Tuning a minibinder against a CoA-binding domain

The target is a CoA-binding domain-containing protein from Candidatus Pelagibacteraceae.

Target sequence: MNNSLVDDKIKELFVSYRTIAIVGVSADINKASNRIMKFLRNTGYKVFPINPHTDNKIINGEKVYNNLEEIDDHVGIVNVFRPSEETIEIAKQSIKIGANVFWCQLGIHNESAAKLISENKIYYISNKCIKVEYERLFRKI

Starting binder: HPMTAEEKHQLLEAIMEVYRQGQARIYEQKKAAADKIADPKERAKAKEKAYQEYQDNLRDFQGKLKKAIAKLP

All structures and binding effects here are computed rather than measured, so they may be mistaken.

What does Y51->F do? Y51, on the binder's second helix, rests against target F81, R82 and P83 and hydrogen-bonds to the backbone of the first two.

Result: The mutant is far superior by the score and becomes the running best. F51 gives up the hydrogen bonds, keeps the packing and adds target I108. This largely nonpolar patch probably prefers a ring without a hydroxyl.

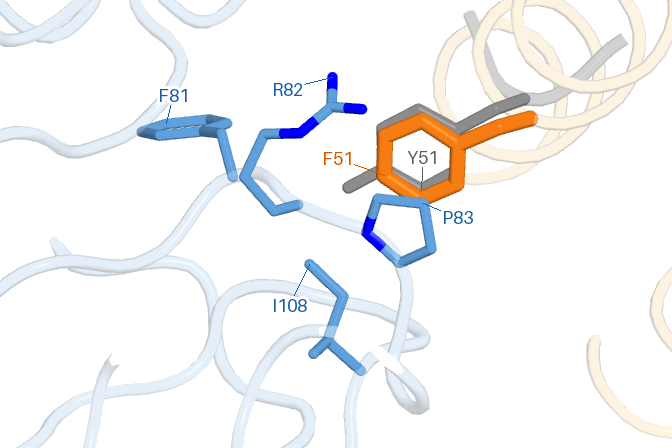
Y51->F beside target F81, R82, P83 and I108, with the old side chain gray, the new one orange and target residues blue. Here and below, any dashes link polar atoms that lie close in one sampled model; a bond that most other predictions lack is treated as absent in the text.

How about E48->A, one turn earlier, where the binder's glutamate forms a salt bridge with target R82?

Result: By the score, it is far inferior to the running best. The binder has no reliable predicted placement, suggesting that the charge pair helps anchor it.

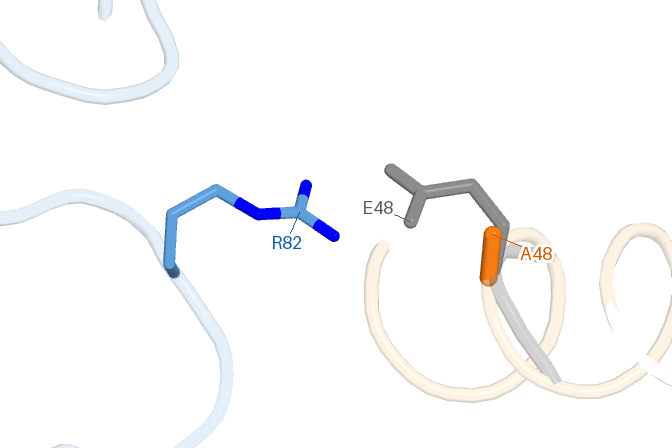
E48->A, overlaid on the earlier pose, with target R82.

What happens with R20->H? R20, on the binder's first helix, only grazes target G107 and N127.

Result: This mutant is far inferior by the score. H20 lies against G107, but the binder shifts position. Arginine's slim contacts do little to explain so large a loss.

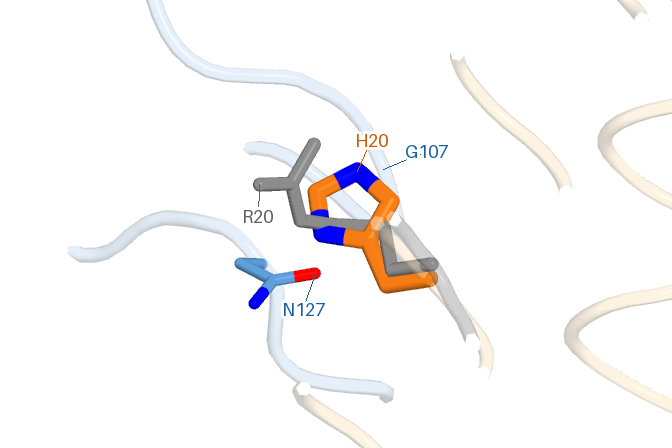
R20->H with target G107 and N127.

How does F51->M fare, replacing the ring that sits against target F81, R82, P83 and I108?

Result: It comes out far inferior by the score, with an uncertain binding position. Methionine is nonpolar too, so the patch seems to need the flat, rigid shape of a ring.

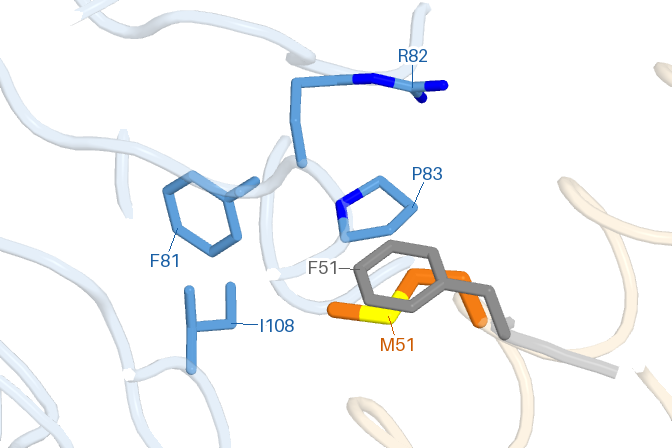
F51->M with target F81, R82, P83 and I108.

What about L58->A, where the leucine on the binder's second helix leans on target L106?

Result: The mutant is inferior by the score. A58 still touches L106, but binder M16 no longer does, and binder E13 approaches the like-charged target E133. The smaller side chain probably covers L106 less well.

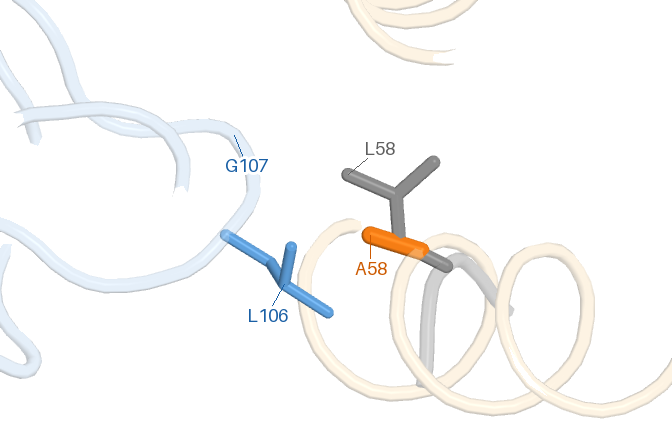
L58->A with target L106 and G107.

And L58->F, which puts a ring in place of that same leucine against target L106?

Result: The score rates it far inferior, and no dependable pose emerges. With alanine also losing ground, this space appears to fit something of leucine's size and shape.

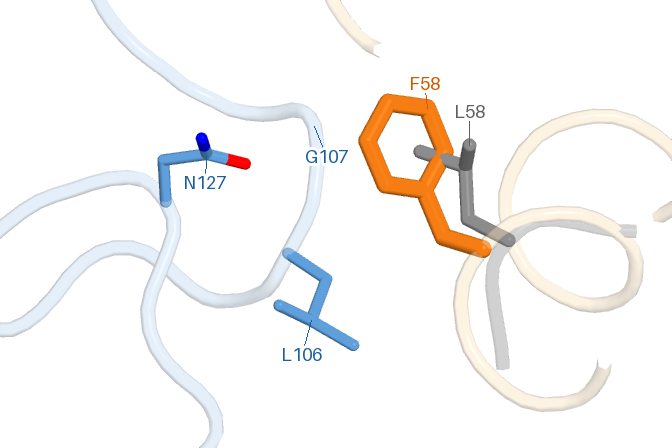
L58->F with target L106, G107 and N127.

What comes of K66->R? Late in the binder's second helix, K66 touches target V132 and forms a salt bridge with E135.

Result: Superior by the score, this mutant is the new running best. R66 keeps both contacts and adds a hydrogen bond to the backbone of target I141, though it also nears the positive K131. Arginine's broader head, with more hydrogen-bond donors, may account for the gain.

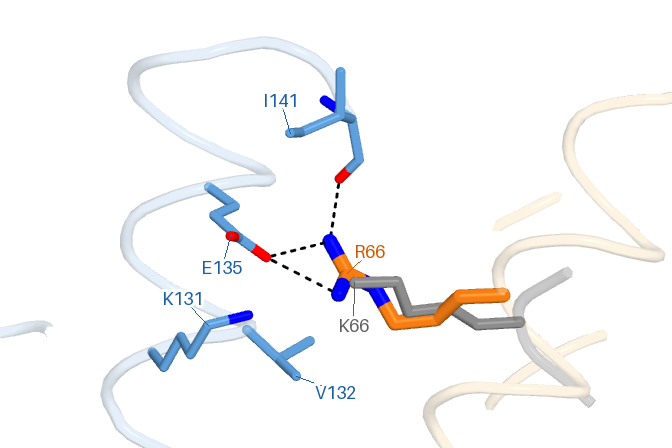
K66->R with target K131, V132, E135 and I141.

How does the design take K31->M, on its first helix, where the lysine pairs with target E85?

Result: It is far inferior by the score. M31 merely brushes E85, and binder R66 loses its bond to target I141. Methionine has a similar reach but no charge, so the missing salt bridge is the likely cause.

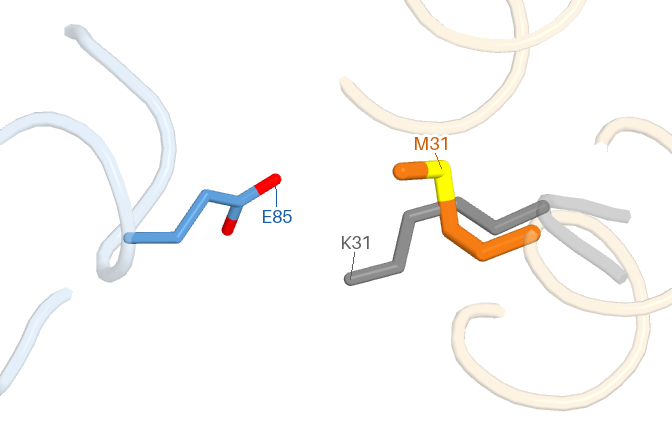
Binder K31->M with target E85.

What does F51->E do, bringing an acid to where the ring meets target F81, R82, P83 and I108?

Result: The mutant ranks far inferior by the score and cannot be placed with confidence. Despite the nearby R82, a charged group is probably a poor substitute for an aromatic face.

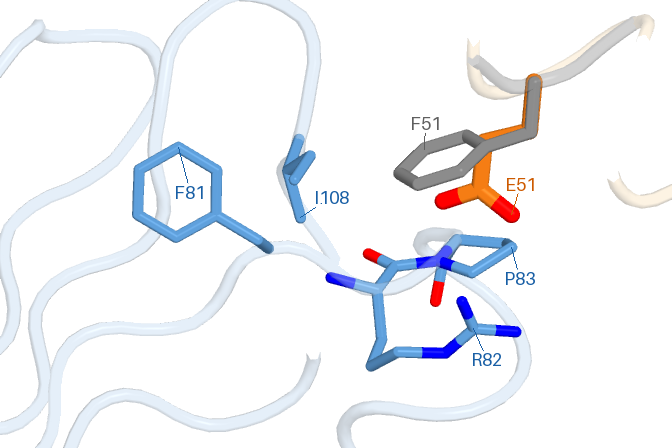
F51->E, overlaid on the earlier pose, with target F81, R82, P83 and I108.

How about E48->I, swapping the salt-bridge partner of target R82 for a branched, nonpolar residue?

Result: This too is far inferior by the score, with no trustworthy pose. Isoleucine offers more bulk than alanine, yet bulk apparently cannot replace the charge.

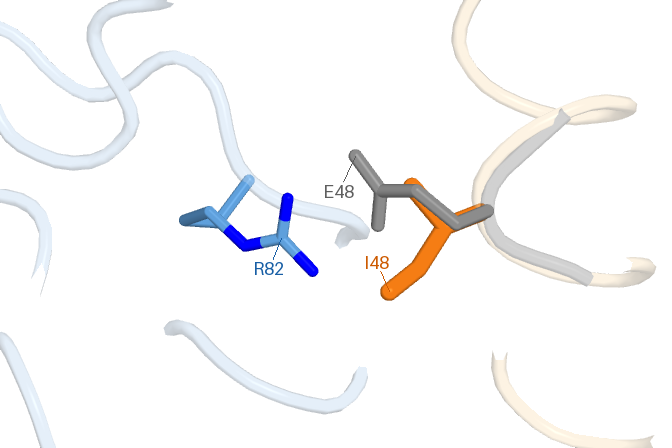
E48->I, overlaid on the earlier pose, with target R82.

And E48->R, which reverses the charge paired with target R82?

Result: By the score, the mutant is far inferior. R48 makes no lasting contact with the target and would be expected to repel R82. All three replacements point to a need for an acid here.

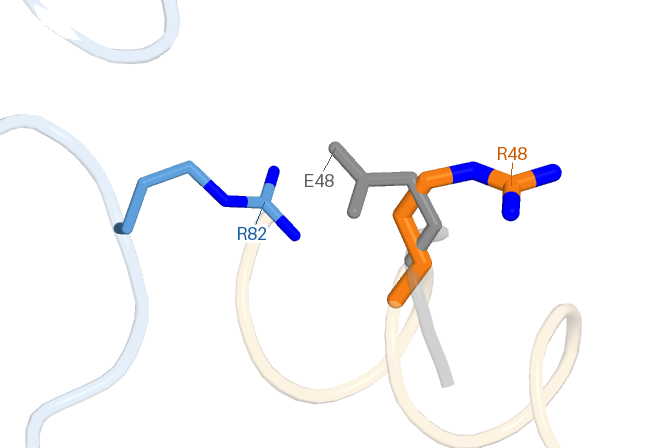
E48->R with target R82.

What happens with H9->E, early in the binder's first helix, where histidine lies against target R136?

Result: The design is far inferior by the score. E9 forms no stable target contact and the binder moves, separating binder D56 from target K31 and binder Q62 from target V132. An acid might seem a natural partner for R136, but the target's acidic E133 and E135 may discourage it.

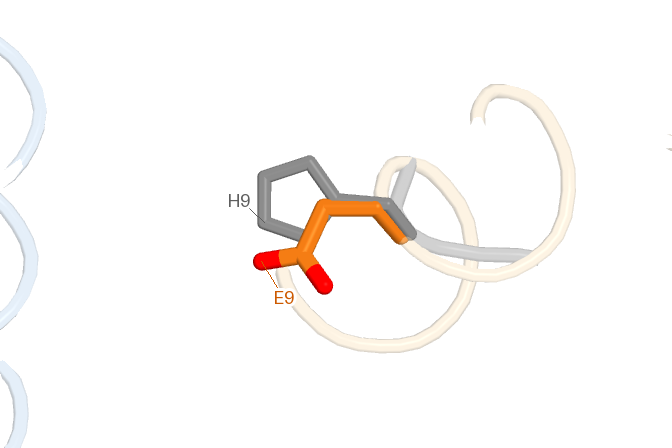
H9->E, with the old binder overlaid on the new pose and no target residue near enough to draw.

What about Q55->V? Q55, midway along the binder's second helix, hydrogen-bonds to the backbone of target L106.

Result: The score is about level, and the running best stays. V55 only skims L106, so the hydrogen bond seems dispensable.

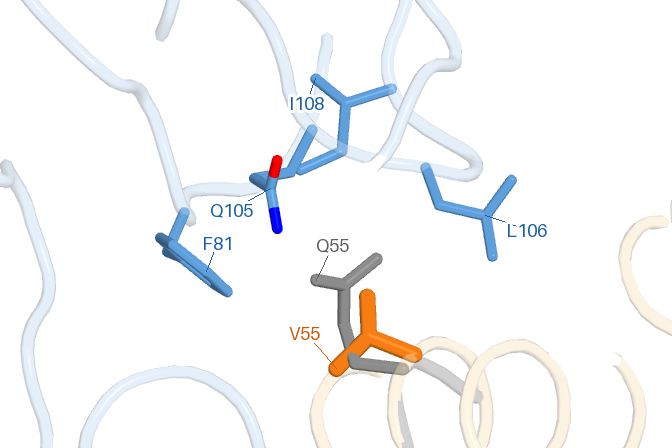
Q55->V with target F81, Q105, L106 and I108.

How does R59->H fare? One turn further on, binder R59 touches target A32 and sits near the positive R35.

Result: The mutant is superior by the score and takes over as the running best. H59 keeps A32 and also settles against target F81, L106 and C129. A compact, mostly neutral ring likely helps both by filling this nonpolar site and by removing the repulsion from R35.

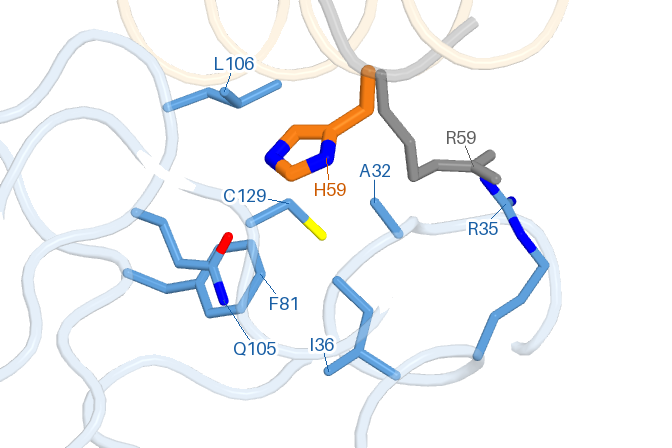
R59->H with target A32, R35, I36, F81, Q105, L106 and C129.

What does Q55->M do, replacing the glutamine that bonds to the backbone of target L106?

Result: It roughly ties by the score and is not kept. M55 nestles against target F81 and I108, binder M16 touches L106, and binder H59 hydrogen-bonds to target Q105. These new contacts bring no clear predicted gain.

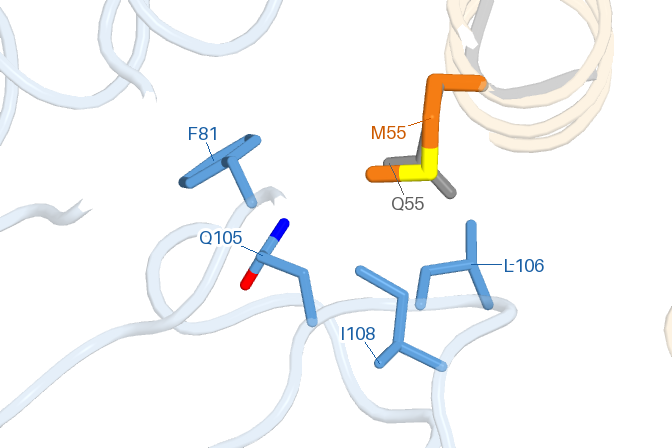
Q55->M with target F81, Q105, L106 and I108.

How about Y27->I, on the binder's first helix, where tyrosine lightly touches target P83 and E85?

Result: The score hardly changes, so Y27 remains. I27 has no consistent target contact, while binder M16 picks up target L106. The position looks peripheral.

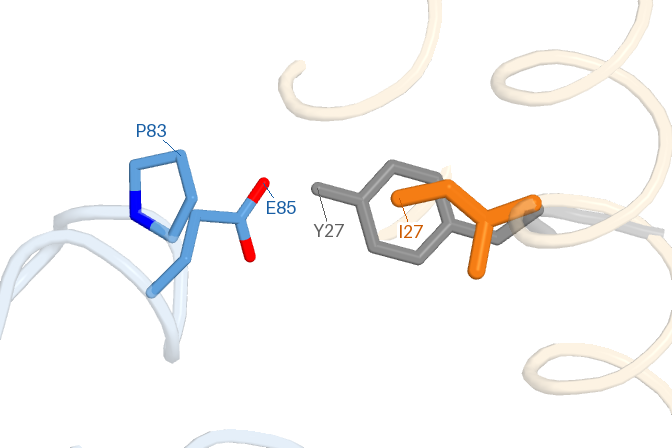
Y27->I with target P83 and E85.

What comes of H9->Q, another replacement for the histidine against target R136?

Result: The mutant is on a par by the score and is not carried forward. Q9 preserves the R136 contact, and binder E13 is no longer close to target E133. Glutamine is shaped much like glutamate, which suggests that charge was the trouble with E9.

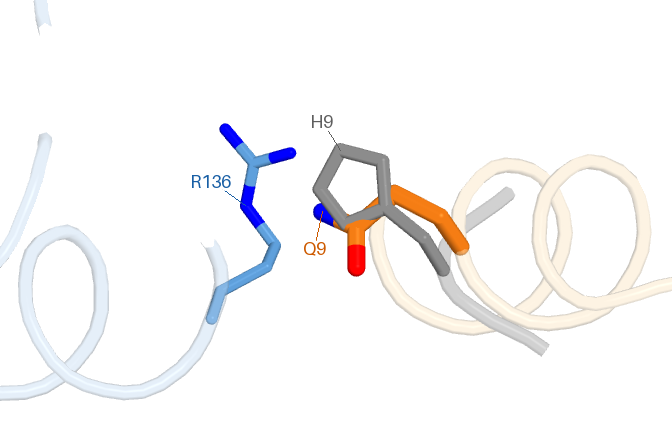
H9->Q with target R136.

What happens with Q62->K, on the binder's second helix, where glutamine lies across target L106 and V132?

Result: The score is essentially unchanged, and Q62 stays. K62 retains L106 but lets go of V132, a contact that seems to matter little on its own.

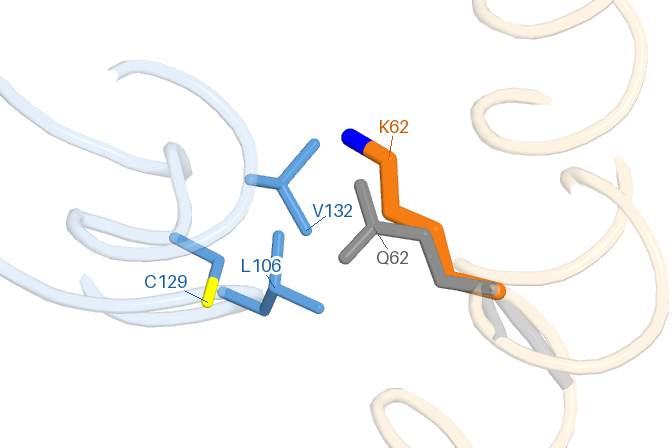
Q62->K with target L106, C129 and V132.

The best design overall carries Y51->F + K66->R + R59->H. It is far superior to the start by the score, and its predicted interface is confident.

Final binder: HPMTAEEKHQLLEAIMEVYRQGQARIYEQKKAAADKIADPKERAKAKEKAFQEYQDNLHDFQGKLRKAIAKLP

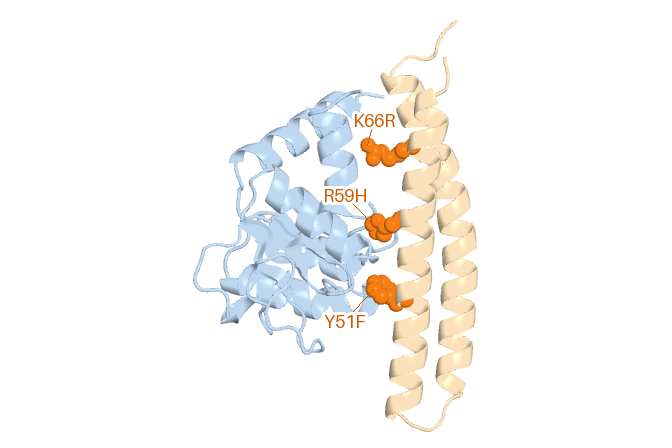
The final complex, with the target pale blue, the binder pale orange and side chains that differ from the start as orange spheres.

What does this target want from a binder? The predictions favor a snug nonpolar center on the second helix: phenylalanine at 51 against target F81, R82, P83 and I108, leucine at 58 on L106, and histidine at 59 among A32, F81, L106 and C129. Around it they favor complementary charges, with binder E48 facing target R82, binder K31 facing target E85, and arginine at 66 facing target E135. Arginine is also preferred to histidine at 20, for unclear reasons.

Binder positions 27, 55 and 62 tolerate the replacements tried, and 9 accepts histidine or glutamine. The predictions argue against breaking the salt bridges at 31 and 48, giving up the ring at 51 or leaving a hydroxyl on it, shrinking or enlarging 58, placing an acid at 9, or keeping arginine at 59 beside target R35.